Nanobody design against a RelE/ParE family toxin

The target is a bacterial type II toxin-antitoxin system RelE/ParE family toxin.

Target sequence: MQIRWLPSAAEDLEGIHEYLSSNHPNYAARTIRAIYEAVQGLRRFPYRGRPTSEPGVRVMQLPRSPYLIFYRLHEGAIEVLYIRHGAQDNPL

Starting nanobody, numbered sequentially along the chain: EVQLVESGGGVVQPGGSLRLSCVASRITDKINSRAWYRQTPGNQRDWLATIYGRTMIFYADSVKGRFTVSRDNAKNTVYLQMNSLRPEDTALYYCRDRRDGYWGQGTLVTVSS

Predicted starting complex, target first:
């Protein structure tokens, strides 16, 4: 199953990297790697994330990180839609 | 302030290849990102790929399998290898260091018969 990073998710990832590089540099690379590996894992377990209120959209939380990865299964691919911090206004 | 300089653009026939270079004017520390974008007149810049550190590379679906990002830390340079070029790849190509938010002048790639 193919992984597709939508531009919005790529922007969110770069914003996370910028924030962490400035404020928590010891976590920056590990967090990006954790997100990458969690998304790659969806190739084997595409339903690991829980359903959200938006039809077709699932959310996965990293075990040691506050980030939520929103994705959908579309046309035989996993599309990474956006990434949110768990303490943001719309953490679901 | 980091200033990024793109080079390696040119005119190539469909199916051809080019390698673009992105050189940073100052060495940044251990963990940084570099992103490639392209732009046609009257349109927003399109994200193509981002490299984090040495090995974590993310590609837009439109270029996956045709474009490859690599870096040479000793030269403070990130490369974009473009293969199987199509007329739709004609654009001004930019690289960016997200930490500084700076956009260079870009390097023009023209794919035409």
């Amino acid at each position: 199953m193919q992984i597709r990073w939508l531009p919005s998710a790529a922007e969110d990832l770069e914003g996370i990297h910028e924030y962490l590089s400035s404020n928590h540099p010891n976590y920056a690379a590990r967090t990006i790697r954790a997100i990458y590996e969690a998304v790659q894992g969806l190739r084997r377990f595409p339903y690991r994330g829980r359903p959200t209120s938006e039809p077709g959209v699932r959310v996965m939380q990293l075990p040691r990180s506050p980030y939520l990865i929103f994705y959908r299964l579309h046309e035989g691919a996993i599309e990474v839609l956006y990434i949110r911090h768990g303490a943001q206004d719309n953490p679901l | 302030e980091v200033q990024l300089v793109e080079s390696g653009g040119g005119v190539v026939q469909p199916g051809g290849s080019l390698r673009l270079s992105c050189v940073a004017s100052r060495i940044t520390d251990k963990i940084n990102s570099r992103a490639w974008y392209r732009q046609t007149p009257g349109n927003q810049r399109d994200w193509l790929a981002t490299i984090y550190g040495r090995t974590m590379i993310f590609y837009a679906d439109s270029v996956k399998g045709r474009f490859t990002v690599s870096r040479d830390n000793a030269k403070n340079t990130v490369y974009l290898q473009m293969n199987s070029l199509r007329p739709e790849d004609t654009a001004l190509y930019y690289c960016r260091d997200r930490r500084d938010g700076y956009w260079g002048q870009g390097t023009l790639v023209t794919v035409s018969s």

All structures here are modelled, so every effect on binding is a prediction, not a measurement.

1. Q: The binder's Thr50 (CDR2) hydrogen-bonds to target Glu14, and its Arg98 (CDR3) pairs with Glu11 and touches Glu14 and Glu18. Would you expect changing threonine 50 to alanine and arginine 98 to proline to loosen its hold?
A: Yes, the predicted hold loosens, and the starting design remains the reference. No reliable pose emerges, perhaps because two partners for the target's glutamates disappear together.

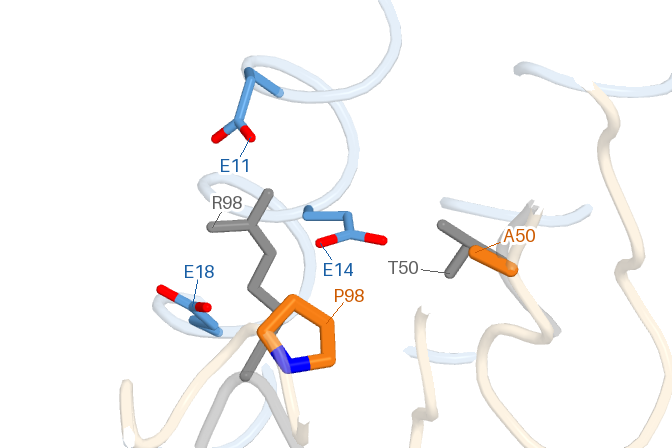
Threonine 50 to alanine and arginine 98 to proline, overlaid on the earlier pose near Glu11, Glu14 and Glu18, with old side chains gray, new ones orange and target residues blue. Each close-up shows one of several predicted models, with close polar atoms joined by dashes; the text goes by what most predictions agree on, which may be fewer bonds.

2. Q: Binder Tyr52 (CDR2) lies against target Leu13, Glu14, His17 and Ile32 and hydrogen-bonds to Glu14's backbone, while Arg99 (CDR3) grazes Glu18. Does changing tyrosine 52 to phenylalanine and arginine 99 to lysine strengthen binding?
A: Yes, predicted binding strengthens greatly, making this the reference. Phe52 keeps all four neighbors without the hydrogen bond, and Lys99 has no lasting contact. The binder shifts, gaining a salt bridge from its Asp46 to target Arg4 and losing Arg98's to Glu11. Shedding the hydroxyl may let the ring settle better, though neither change is isolated.

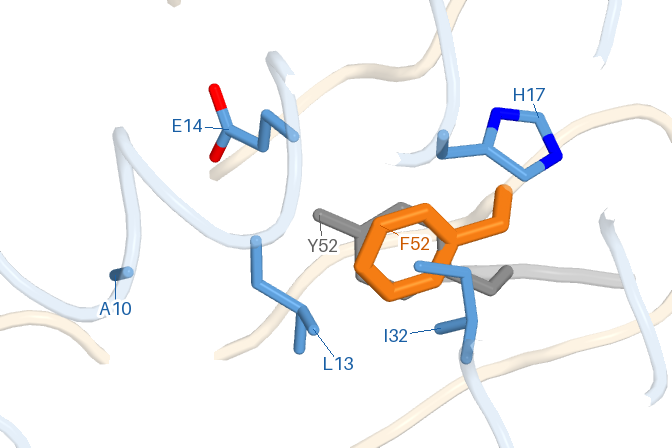
Tyrosine 52 to phenylalanine beside target Leu13, Glu14, His17 and Ile32.

3. Q: Binder Phe52 sits among target Leu13, Glu14, His17 and Ile32. Hypothetically, would changing phenylalanine 52 to tryptophan make binding worse or better?
A: Far worse, as modelled, so the reference stays. No convincing pose forms, suggesting that the double ring is too bulky here.

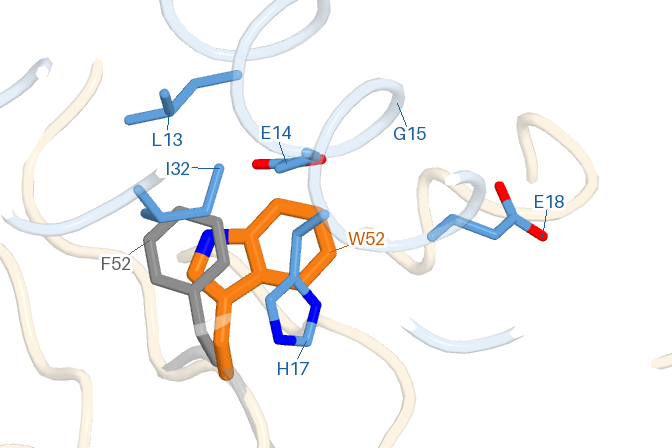
Phenylalanine 52 to tryptophan, overlaid on the earlier pose near target Leu13, Glu14, His17 and Ile32.

4. Q: Binder Thr50 touches and hydrogen-bonds to target Glu14. Would you expect changing threonine 50 to histidine to loosen the hold?
A: Yes, the computed hold loosens sharply, and the change is dropped. His50 touches Ala10 and Glu14 without a hydrogen bond. Binder Ser33 gains one to Glu14, but binder Asp97 also approaches that glutamate, so repulsion may hurt in this setting.

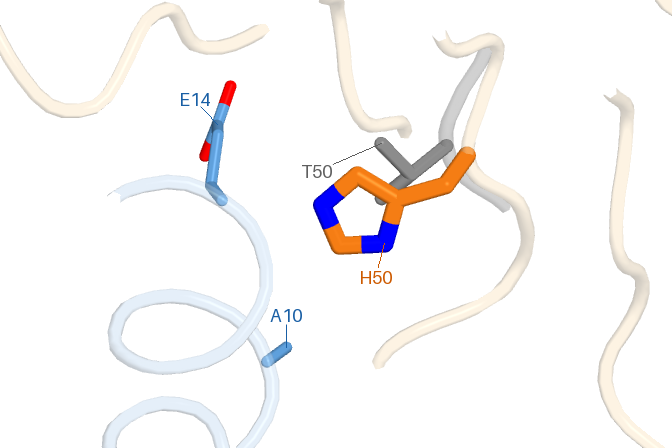
Threonine 50 to histidine beside target Ala10 and Glu14.

5. Q: Binder Met56 (CDR2) rests on target Ala29 and Ile32. Does changing methionine 56 to leucine strengthen binding?
A: Yes, predicted binding strengthens, and Leu56 joins the reference. It keeps both contacts, while binder Lys99 gains a salt bridge to Glu18. The less flexible leucine may sit more steadily on this nonpolar patch.

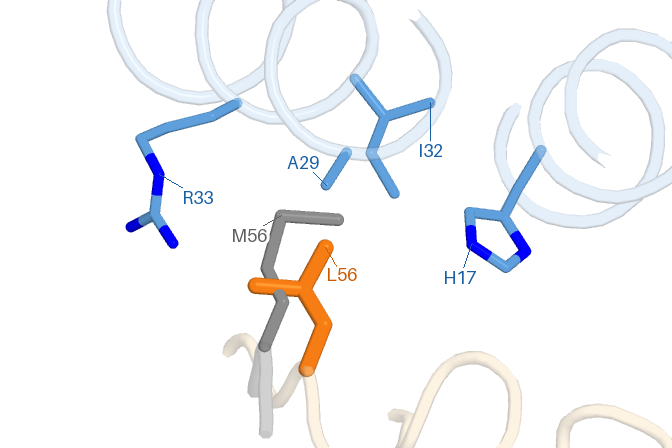
Methionine 56 to leucine beside target Ala29 and Ile32.

6. Q: Binder Ser33 (CDR1) touches target Glu14, while Arg96 and Lys99 (CDR3) form salt bridges with Glu11 and Glu18. Hypothetically, would changing serine 33 to glycine, arginine 96 to asparagine and lysine 99 to tyrosine make binding worse or better?
A: Far worse in the prediction, with no dependable pose, so the reference stands. Removing two positive charges facing an acidic helix is a plausible cause.

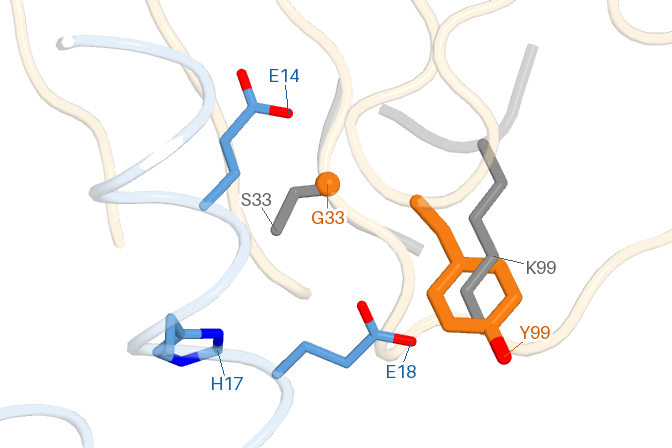
Lysine 99 to tyrosine and serine 33 to glycine, overlaid on the earlier pose near target Glu14, His17 and Glu18.

7. Q: Binder Ser33 touches target Glu14, Phe52 covers Leu13, Glu14, His17 and Ile32, and Arg98 meets Glu14 and Gly15 and pairs with Glu18. Would you expect changing serine 33 to glycine, phenylalanine 52 to isoleucine and arginine 98 to lysine to loosen the hold?
A: Yes, the modelled hold is much looser, and none is kept. The pose becomes uncertain. Lysine preserves the charge, so the lost ring or a floppier CDR1 may matter more.

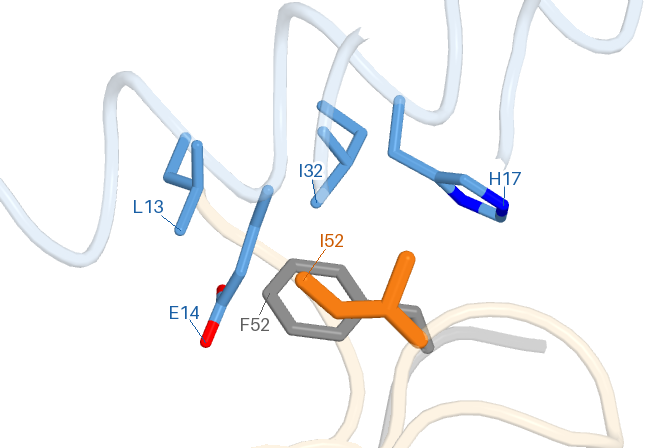
Phenylalanine 52 to isoleucine beside target Leu13, Glu14, His17 and Ile32.

8. Q: Binder Leu56 contacts target Ala29 and Ile32, and Arg96 pairs with Glu11. Does changing leucine 56 to tryptophan and arginine 96 to tyrosine strengthen binding?
A: No, predicted binding gets much weaker, and both are discarded. Trp56 trades Ile32 for Arg33, and Tyr96 only brushes Glu11 and Glu14. Poorer nonpolar packing and the missing salt bridge could each contribute.

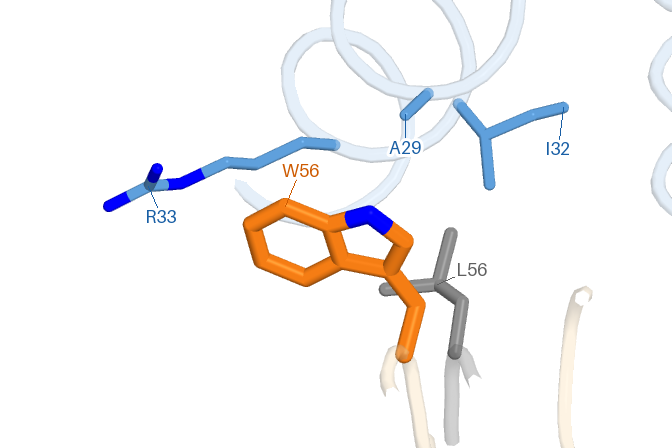
Leucine 56 to tryptophan beside target Ala29, Ile32 and Arg33.

9. Q: Binder Ala35 (CDR1) skims target Glu14, which Phe52 contacts along with Leu13, His17 and Ile32. Hypothetically, would changing alanine 35 to aspartate and phenylalanine 52 to asparagine make binding worse or better?
A: Far worse, as computed, leaving the reference unchanged. No trustworthy pose appears. Aspartate probably repels Glu14, and small, polar asparagine is unlikely to replace the ring's packing.

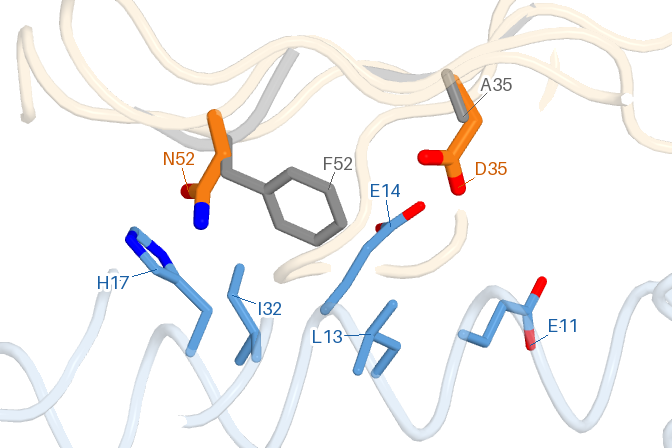
Phenylalanine 52 to asparagine and alanine 35 to aspartate, overlaid on the earlier pose near target Leu13, Glu14 and Ile32.

10. Q: Binder Leu56 touches target Ala29 and Ile32, and Phe58 (CDR2) spans Leu13, Ile32, Arg33 and Tyr36. Would you expect changing leucine 56 to phenylalanine and phenylalanine 58 to leucine to loosen the hold?
A: No, the predicted hold is about the same, and the reference stays. Phe56 adds Arg33, while Leu58 keeps only Tyr36. New contacts from the binder's framework, including Trp47 against Tyr36, may help compensate.

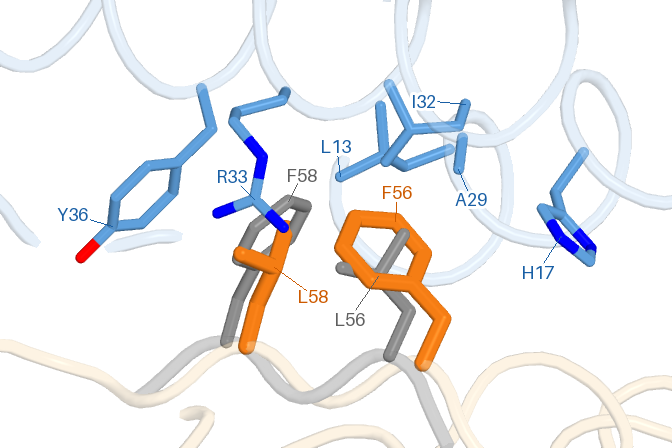
Phenylalanine 58 to leucine and leucine 56 to phenylalanine beside target Ala29, Ile32, Arg33 and Tyr36.

11. Q: Binder Phe58 lies against target Leu13, Ile32, Arg33 and Tyr36. Does changing phenylalanine 58 to tryptophan strengthen binding?
A: No, modelled binding is far weaker, so Phe58 stays. The variant finds no settled pose, probably because the larger ring crowds this site.

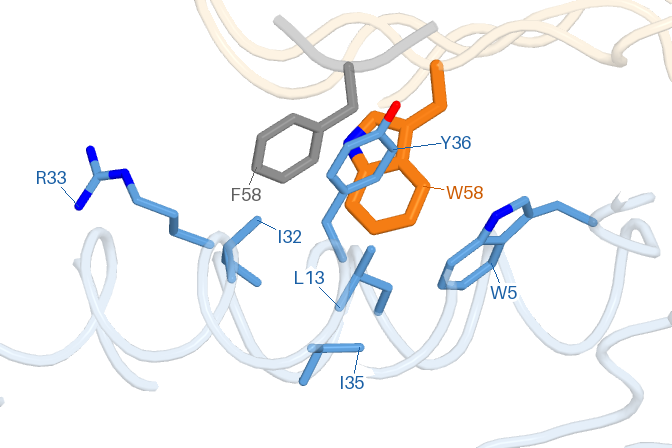
Phenylalanine 58 to tryptophan beside target Leu13, Ile32, Arg33 and Tyr36.

12. Q: Binder Ser33 meets target Glu14, while Leu56 and Phe58 together cover Leu13, Ala29, Ile32, Arg33 and Tyr36. Hypothetically, would changing serine 33 to proline, leucine 56 to phenylalanine and phenylalanine 58 to glycine make binding worse or better?
A: Far worse by prediction, with no reliable pose, so the reference holds. Phe56 is tolerated in round 10, which points toward the gap left by glycine or a CDR1 distorted by proline.

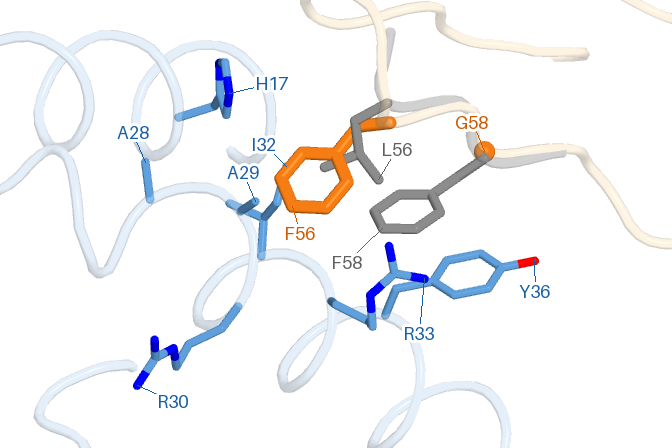
Leucine 56 to phenylalanine and phenylalanine 58 to glycine, overlaid on the earlier pose near target Ala29, Ile32 and Tyr36.

13. Q: Binder Thr50 hydrogen-bonds to target Glu14, and the backbone of Tyr59 (CDR2) to Tyr36. Would you expect changing threonine 50 to proline and tyrosine 59 to tryptophan to loosen the hold?
A: Yes, the computed hold loosens greatly, and neither is kept. The pose is unresolved. Proline cannot donate a hydrogen bond and may disturb the strand.

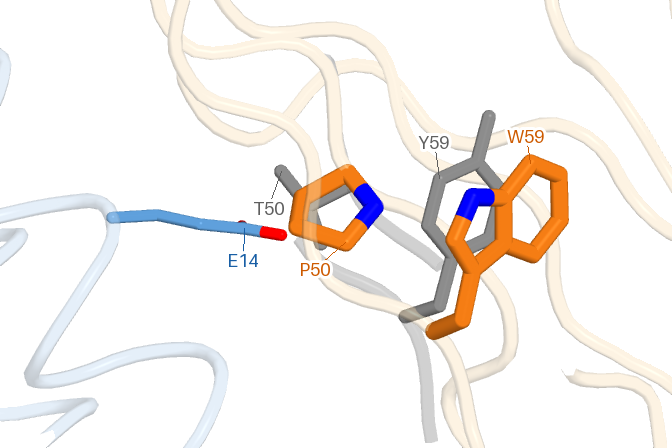
Threonine 50 to proline and tyrosine 59 to tryptophan, with target Glu14.

14. Q: Binder Gly53 (CDR2) grazes target His17, Phe58 contacts Leu13, Ile32, Arg33 and Tyr36, and Arg96 pairs with Glu11. Does changing glycine 53 to alanine, phenylalanine 58 to isoleucine and arginine 96 to methionine strengthen binding?
A: No, predicted binding gets weaker, and the reference remains. Ala53 has no stable contact, Ile58 touches Trp5, Ala10 and Tyr36, and Met96 just brushes Glu14. Losing the salt bridge and binder Tyr59's backbone bond may explain the decline.

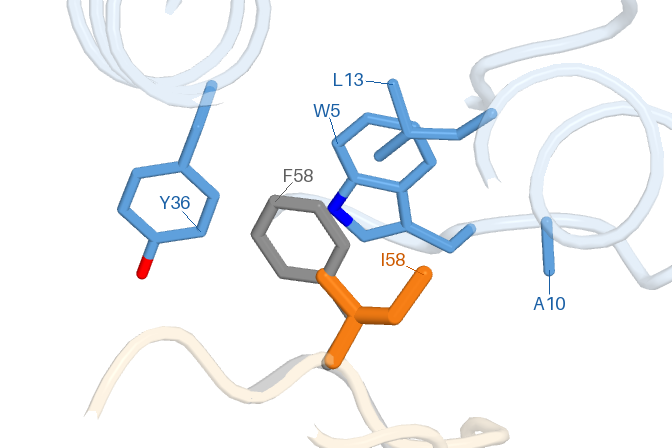
Phenylalanine 58 to isoleucine near target Trp5, Ala10, Leu13 and Tyr36, with the old binder overlaid on the new pose.

15. Q: Binder Thr50 hydrogen-bonds to target Glu14, Arg98 touches Glu14 and Gly15 and pairs with Glu18, and Asp100 (CDR3) has no lasting contact. Hypothetically, would changing threonine 50 to histidine, arginine 98 to glycine and aspartate 100 to tyrosine make binding worse or better?
A: Better, as modelled, and all three enter the reference. His50 touches Ala10, Leu13 and Glu14, hydrogen-bonding to Ala10's backbone and to Glu14. Binder Tyr37 also bonds to Glu14, while Gly98 hardly reaches the target and Tyr100 makes no steady contact. Since histidine alone fares badly in round 4, the altered CDR3, or the Leu56 acquired since, may let it sit differently.

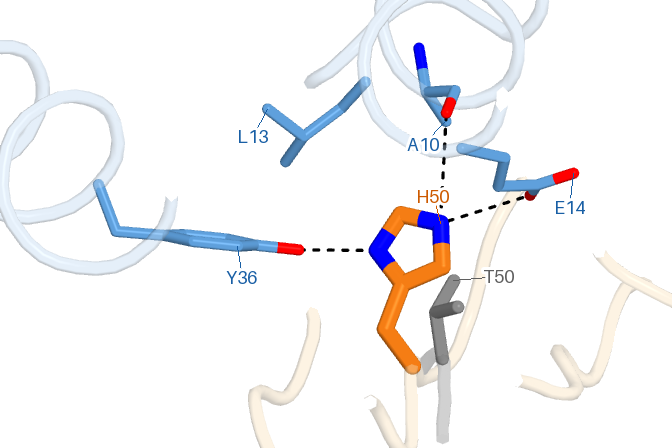
Threonine 50 to histidine beside target Ala10, Leu13 and Glu14.

16. Q: Binder Phe52 contacts target Leu13, His17 and Ile32, Phe58 meets Ile32 and Tyr36, and Arg96 touches Glu11 and now pairs with Glu14. Would you expect changing phenylalanine 52 to tyrosine, phenylalanine 58 to lysine and arginine 96 to histidine to loosen the hold?
A: Yes, the predicted hold is far looser, and the reference stays. No credible pose remains. Placing a charge on nonpolar surface and giving up the salt bridge are likely costs, and the restored hydroxyl may add to them.

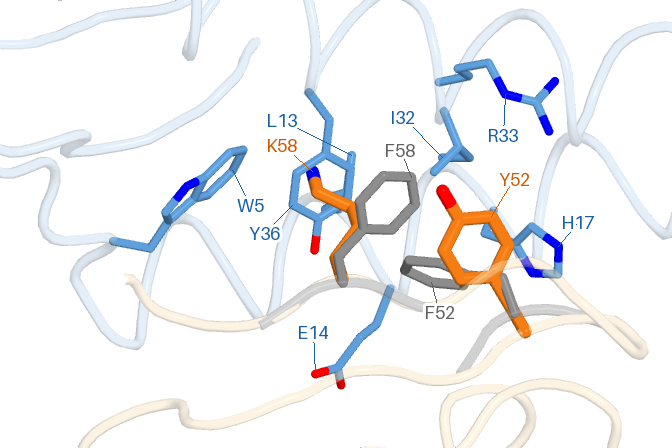
Phenylalanine 52 to tyrosine and phenylalanine 58 to lysine, overlaid on the earlier pose near target Leu13, His17, Ile32 and Tyr36.

The best design comes from round 15. It carries His50, Phe52, Leu56, Gly98, Lys99 and Tyr100, and is predicted to bind far better than the start, with a confidently modelled interface.

Final sequence: EVQLVESGGGVVQPGGSLRLSCVASRITDKINSRAWYRQTPGNQRDWLAHIFGRTLIFYADSVKGRFTVSRDNAKNTVYLQMNSLRPEDTALYYCRDGKYGYWGQGTLVTVSS

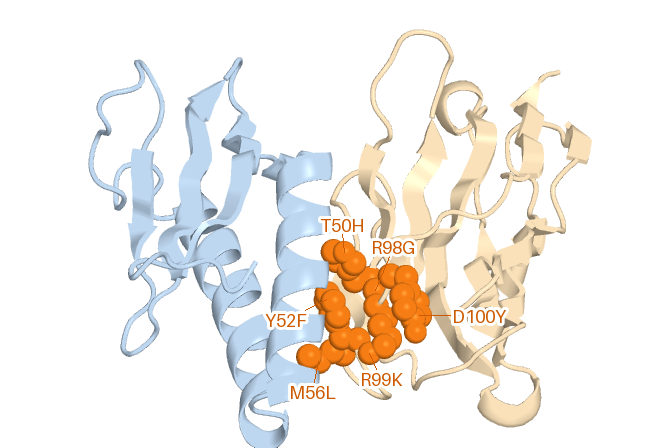
The whole final complex, with the target pale blue, the binder pale orange and side chains that differ from the start as orange spheres.

What does this target want? The predictions favor medium-sized nonpolar side chains over its Leu13, Ala29, Ile32 and Tyr36: phenylalanine at binder position 52, leucine at 56 and phenylalanine at 58, with the latter two interchangeable as a pair. The binder's framework extends this surface, with Tyr37 and Trp47 covering target Trp5, Pro7 and Ala10, and Asp61 pairing with Arg43.

Along the target's Glu11, Glu14 and Glu18, they favor positive charges and hydrogen-bond donors. Binder Arg96 and Lys99 supply the salt bridges, and every variant replacing Arg96 fares worse, though always with other changes. Position 50 suits threonine, or histidine when its surroundings allow hydrogen bonding.

The predictions argue against tryptophan at 52 or 58 and, less certainly, against acidic side chains near target Glu14, proline at 33 or 50, and small polar or charged replacements for the CDR2 phenylalanines.